The target is a thioredoxin from Bacteroidota, possibly one domain of a larger protein. The site spans a short helix, part of a strand and several loops, and mixes aromatic side chains with charged ones.

Target sequence: MSISKDKEDANVTKPEYLTLESFKEKVWNFEENPEEWVYKGETPCVIDFYADWCKPCKMVAPIMDEMAQKYDGKVKIYKIDTDKERELATIFRIRSIPSVLFVPSEGKPSMKTGALPKESYIQIIDNELLKNK

The binder is a nanobody (VHH), which starts as: QVQLQESGGGLVQAGGSLRLSCAASGTLSLLDETGWYRQAPGKEREFVAAISLFFSTDYADSVKGRFTISRDNAKNTVYLQMNSLKPEDTAVYYCAVKKLRLGSSSDKAYWGQGTQVTVSS

In silico complex, binder last:
């Protein structure tokens, strides 16, 4: 008779939520380098700027969950709640949500506003973030 | 200090195109927002387009689909490509840089002297 172990052993990679402090530690310390983008991560990342009241953001959320699993170990998926992290929203001049920032390991990031189809996110990640491998 | 120099204005027939340039002396920060504003005679200055930290763009409704803002970081220059021009686009076009100030009660904006765009019918 086998023992069931289907409760909490699932070790599913999910997007990581950033605060102002963890953003500075993991992505870019804008207080140390306000005039220059100095990426602190070792792999590319994607940052989803959202809010709980945002209906198009709810369409993007499951896509980001899938991307975190699909690109585990190759691209880090982050989320920033713009209502809780107002200073980060100000720094990035977020004027509409969702806004998704694509951060390469080297070079400058780019931002896409609005909800996109899943295939669009895959193509951006594969062609712009991972193409150098 | 940032000094801005616009160029590319002129006279063009309706339906035509112009490209405005805004060259900055000194280094533009990734935290800075660069934009274009315009002022027709007897009217208030109005927003046209902006490009921000990571090349996110924003446009006034009246120019969407016709105007495109872009940045060339190597040349420290921002461009406004204006297509399908209409007589109502006639104005002095100003480049502006707005510096982000966290924890400040006021933003600092730097303006160019403007370049005239005249669209004839």

Numbering is sequential along each chain, with no antibody scheme. All structures here are modeled, and every effect on binding is a prediction drawn from them. Each mutant is built on the baseline, the best design so far, and mutations always refer to the binder.

R101->I, in CDR3, is predicted to help binding. The starting design has no reliable pose, while this mutant docks. I101 makes no consistent contact with the target, so the benefit may be indirect, perhaps through loop shape or the removal of a positive charge. This becomes the baseline.

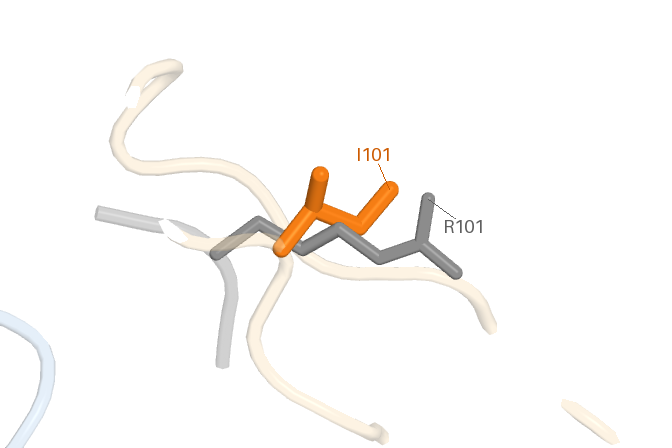
R101->I, with the old binder overlaid on the new pose, the old side chain gray and the new one orange; target residues, blue in close-ups, are too distant to appear. Each close-up shows one of several predicted models, with close polar atoms joined by dashes; only those that persist from model to model count as bonds in the text.

In silico, S52->A/L102->V/S105->G should raise affinity. In CDR3, S105 only grazes target R86, E87 and T90, whereas G105 makes a backbone hydrogen bond to T90, possibly because glycine lets the loop approach. Binder S29 also gains a hydrogen bond to the backbone of target P34. These bonds may outweigh lost packing: position 52 in CDR2 eases off target R93, and position 102 leaves target F30 to skim E87. All three mutations are kept.

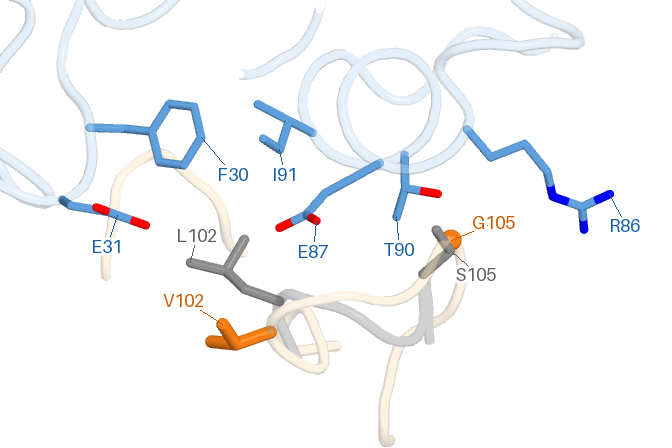
L102->V and S105->G with target F30, R86, E87, T90 and I91.

With V102->P/S104->T applied, the predicted interaction strengthens. Both CDR3 positions just brush target E87 before and after, so contacts offer no explanation. Proline and beta-branched threonine may steady the loop. The pair joins the baseline.

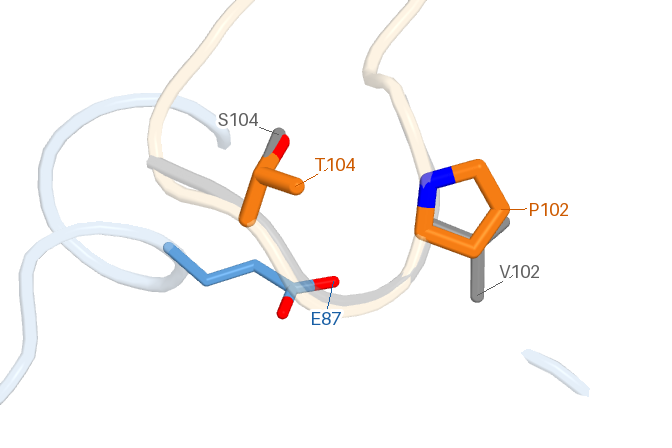
V102->P and S104->T beside target E87.

T27->K/E33->K/F55->I seems to hurt binding in the model. In CDR1, K27 adds a salt bridge to target E35, but K33 loses the one to target R95 and puts a positive charge against target R93. In CDR2, position 55 moves from the edge of target K108 onto P109. Binder F54 loses target F92, and binder L100 and G103 lose target E87. The charge reversal is a plausible cause, though it is not isolated. The baseline stays.

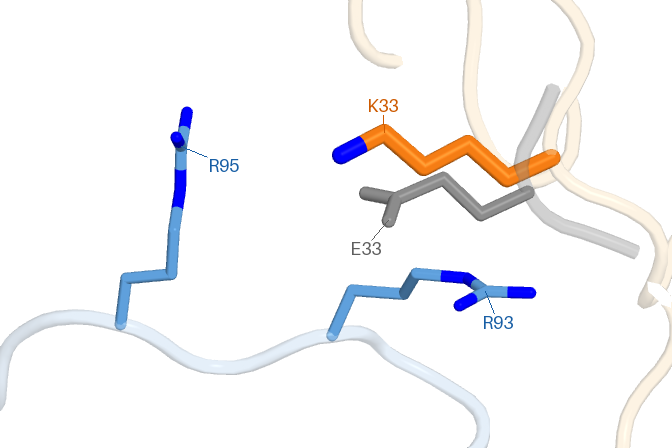
E33->K with target R93 and R95.

F54->W/G103->R/T104->S should lower computed affinity. In CDR2, tryptophan keeps the phenylalanine's contacts with target W37 and P109 but trades F92 for G107 and K108. In CDR3, R103 gives up the backbone hydrogen bond to target E87 without forming a salt bridge, and S104 drifts off that residue. The loop may need glycine's flexibility at 103. The mutant is dropped.

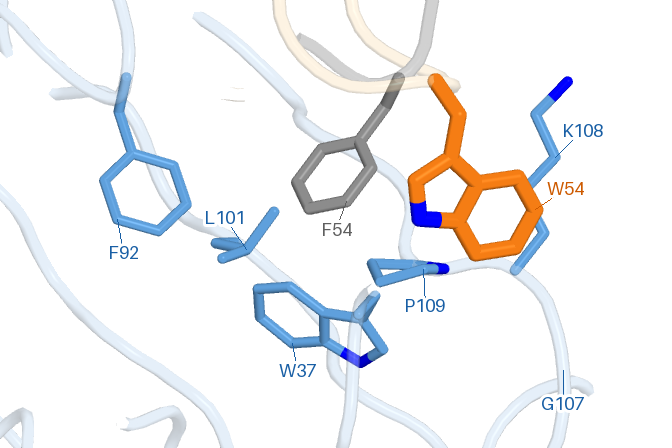
F54->W among target W37, F92, G107, K108 and P109.

When L100->R/G103->I is applied, predicted binding weakens sharply, and no reliable pose remains. In the baseline, L100 lies against target E87, T90 and I91, and G103 hydrogen-bonds to E87. A charge in place of the leucine or a branched side chain in place of the glycine could each unseat CDR3 from this helix. Neither is kept.

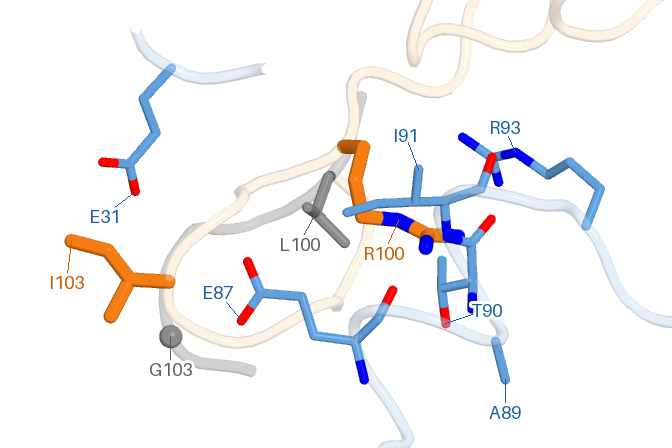
L100->R and G103->I, overlaid on the earlier pose, near target E87, T90 and I91.

L31->A/F54->M appears to make little difference to modeled binding. In CDR1, A31 loses the leucine's packing on target W28 and F30 but keeps I91 and the backbone hydrogen bond to R93. M54 stays on target W37 and exchanges F92 and P109 for K108, with a backbone hydrogen bond. Binder F55 gains target L101 and P109, and binder D58 forms a salt bridge with target R95. Gains and losses may cancel, and the baseline is unchanged.

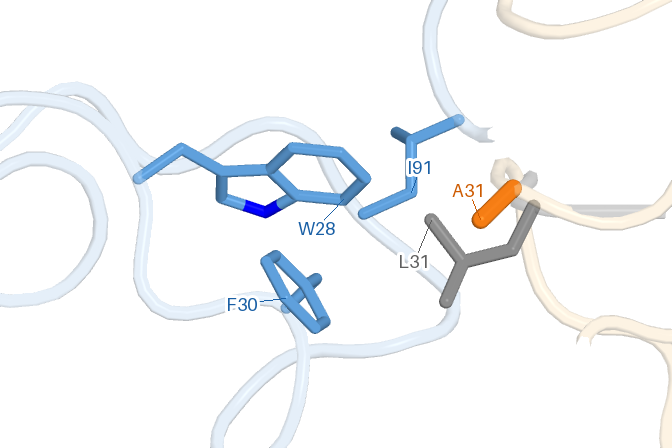
L31->A facing target W28, F30 and I91.

In silico, L30->V/E33->Q/A52->W should lower affinity greatly. In CDR1, the shorter V30 keeps target W28, E35 and the backbone bond with P34 but no longer reaches E36 or W37. Neutral Q33 loses the salt bridge to target R95, and binder F54 leaves target F92. The gains evidently fall short: W52 rests on target R93 and hydrogen-bonds to the F92 backbone, while binder F54, F55 and D58 pick up target K108, P109 and R95, respectively. The mutant is discarded.

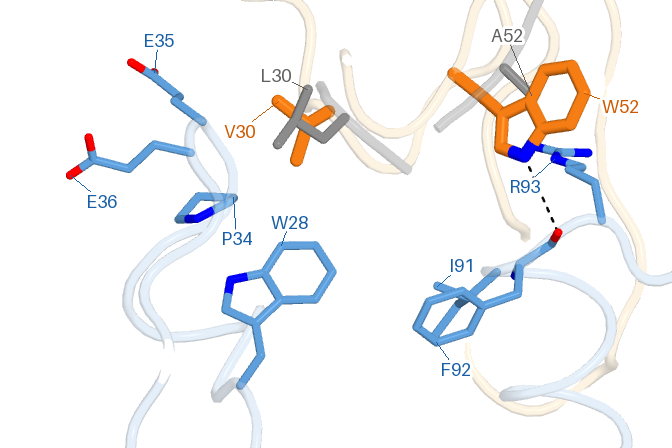
L30->V and A52->W with target W28, P34, E35, E36, F92 and R93.

With E33->D alone, the interaction is expected to weaken. Aspartate still lies against target R93 and forms the salt bridge to R95, so the contacts do not account for the drop. Glutamate's extra methylene may allow better geometry. E33 stays.

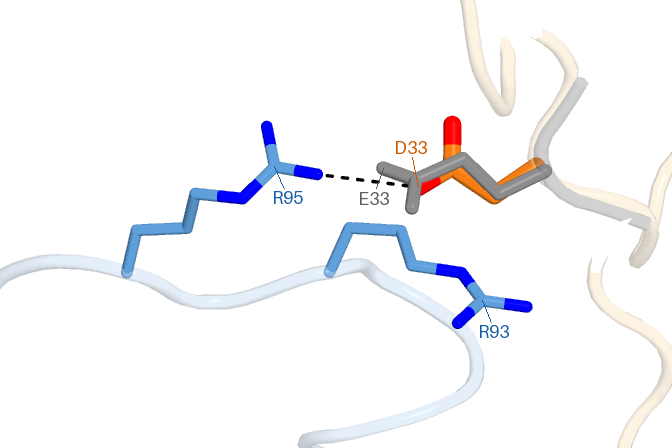
E33->D beside target R93 and R95.

F54->P/K98->L is predicted to hurt binding. P54 holds target W37 and P109 but loses F92, and proline may strain CDR2. In CDR3, L98 retains the lysine's backbone hydrogen bond to target R93. The salt bridge from binder D58 to target R95 appears again without rescuing the mutant, which is dropped.

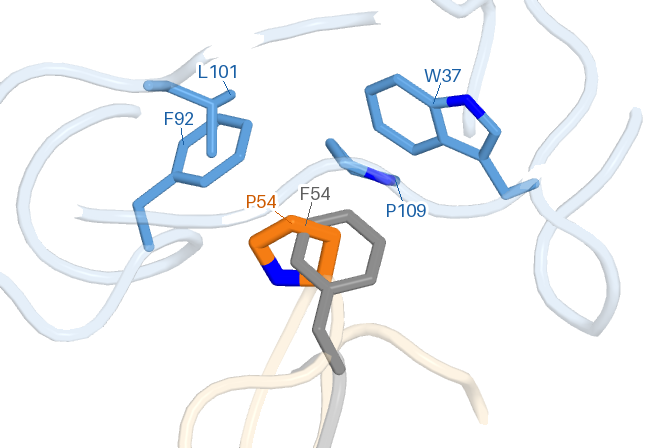
F54->P near target W37, F92, L101 and P109.

D32->W/F55->Y should reduce modeled affinity. Position 32 in CDR1 only skims target R93 with either side chain, and Y55 sits more firmly on target K108 than F55 does. No lost contact explains the result, though removing an acid near an arginine and exposing a tryptophan may both be costly. The baseline stands.

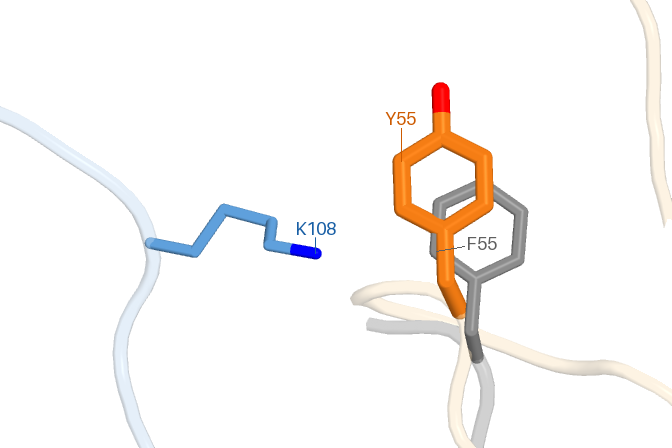
F55->Y next to target K108.

When L31->R/F54->G is applied, predicted binding strengthens. R31 keeps the leucine's packing on target W28, F30 and I91 and its backbone bond to R93, plausibly because arginine's long stem can lie along aromatic rings. G54 gives up target W37, F92 and P109 and only grazes K108, but binder F55 settles onto P109 and binder D58 pairs with target R95. Glycine may let CDR2 reseat, although those gains also occur in rejected mutants and neither mutation is tested alone. This is the new baseline.

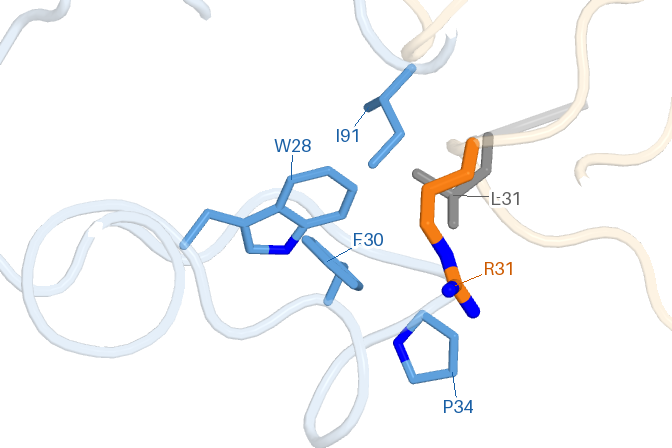
L31->R against target W28, F30, P34 and I91.

L28->W/A52->G looks harmful to binding in the model. In CDR1, binder W28 presses on target E35, which the leucine hardly reaches, while G52 loses the faint contact with target R93. These small changes explain little, though another glycine may leave CDR2 too loose. Neither mutation is kept.

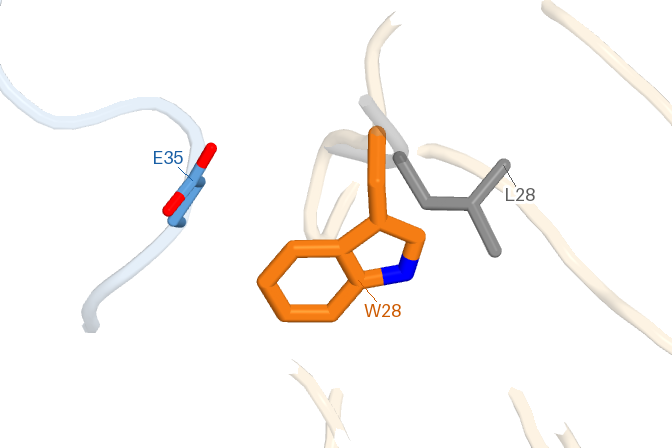
L28->W beside target E35.

In silico, L53->F/G103->A should cut affinity substantially. In CDR2, F53 meets the same hydrophobic patch as the leucine: target W28, I91 and F92. In CDR3, A103 loses the hydrogen bond to target E87, binder L100 also leaves E87, and binder G105 loses its bond to target T90. Binder F55 comes off target K108. Even a methyl group at 103 may displace the loop, though the bulkier F53 could contribute. The baseline stays.

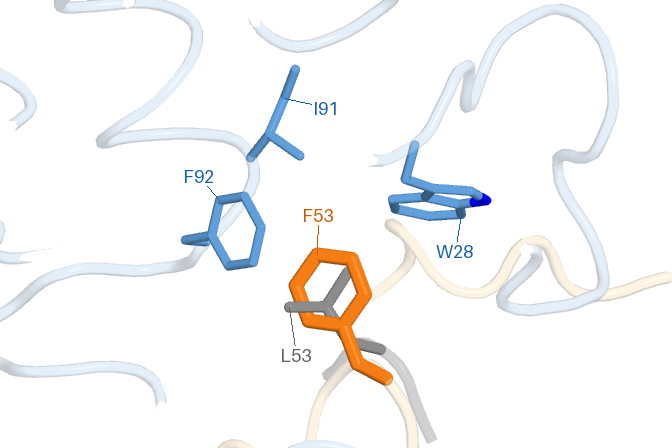
L53->F with target W28, I91 and F92.

With L28->T/L30->I, the computed interaction weakens. Position 28 still only brushes target E35, and I30 preserves the leucine's packing on target W28, E35, E36 and W37 and its backbone bond with P34. The contacts give no reason for the loss, but beta-branched residues may suit the CDR1 backbone poorly. The pair is rejected.

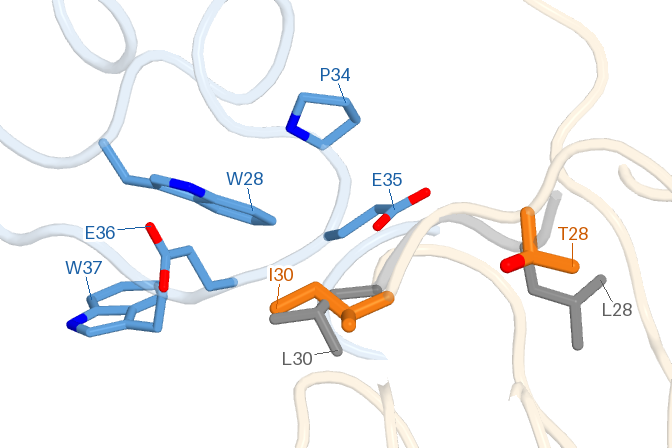
L30->I and L28->T with target W28, P34, E35, E36 and W37.

S29->K/D58->T is predicted to hurt binding badly. In CDR1, K29 still rests on target P34 but lacks the serine's hydrogen bond to its backbone. In CDR2, T58 cannot replace the aspartate's salt bridge to target R95, and binder R31 also slips off target W28. Losing polar anchors in both loops probably explains the large drop. The baseline is retained.

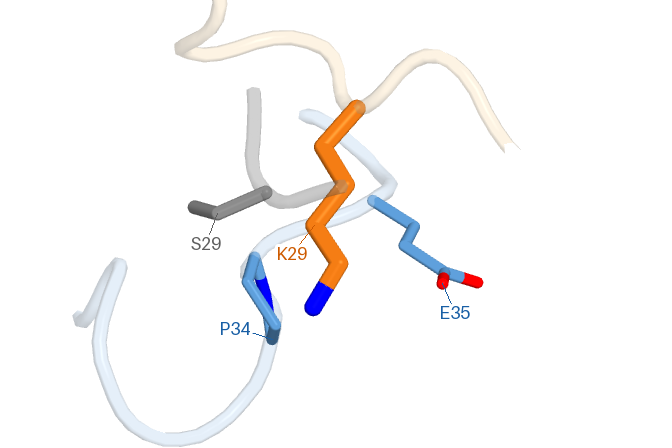
S29->K near target P34 and E35.

T27->N/F55->P/D107->N should lower predicted affinity severely, and the model finds no dependable pose. In the baseline, T27 lies on target E35, F55 covers target L101, K108 and P109, and D107 in CDR3 forms a salt bridge with target R93. Losing the ring or the charge could be responsible, but the effects cannot be separated. The mutant is dropped.

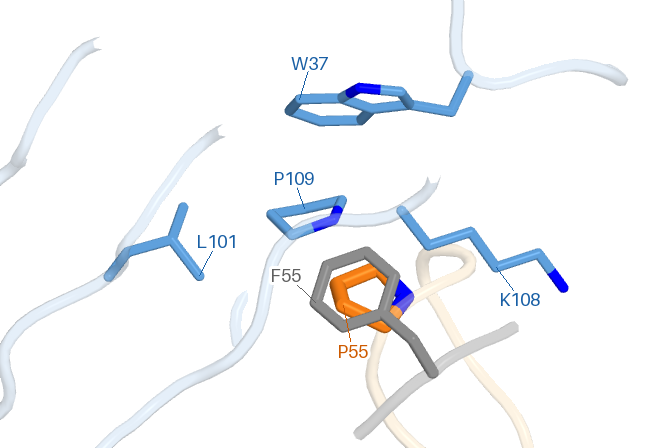
F55->P with target W37, L101, K108 and P109.

The best design overall is the baseline reached with L31->R/F54->G, which also carries S52->A/R101->I/V102->P/S104->T/S105->G. It has a confidently modeled interface and is predicted to bind far better than the start.

Final sequence: QVQLQESGGGLVQAGGSLRLSCAASGTLSLRDETGWYRQAPGKEREFVAAIALGFSTDYADSVKGRFTISRDNAKNTVYLQMNSLKPEDTAVYYCAVKKLIPGTGSDKAYWGQGTQVTVSS

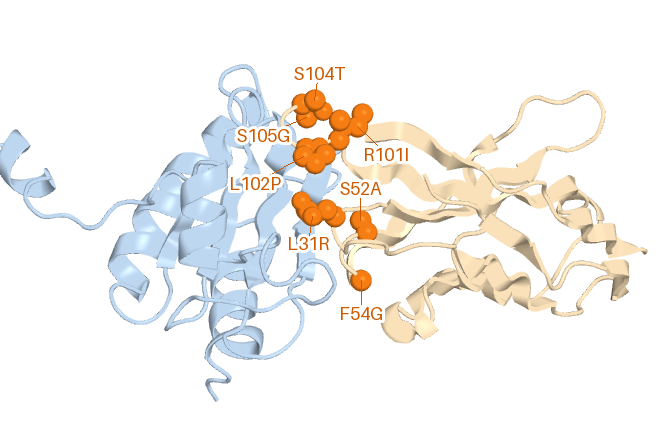
The final complex, with the target pale blue, the binder pale orange and side chains that differ from the start as orange spheres.

The predictions favor a binder that covers the target's hydrophobic surface with leucines at 30, 53 and 100, arginine at 31 and phenylalanine at 55. Between them these reach target W28, F30, W37, I91, F92, L101 and P109. Acids suit the target's arginines, with binder E33 and D58 pairing with R95 and binder D107 with R93. Hydrogen bonds complete the interface: binder S29 and L30 to target P34, binder R31 and K98 to target R93, and glycines at 103 and 105 to target E87 and T90. Binder positions 54 and 101 need little direct contact and fare well as glycine and isoleucine.

The models disfavor shortening E33 and, on the evidence of combined mutations, removing those acids, adding a side chain at 103, beta-branching at 30, a charge at 100 or proline in CDR2. Extra contacts from a larger aromatic residue are no guarantee of better predicted binding.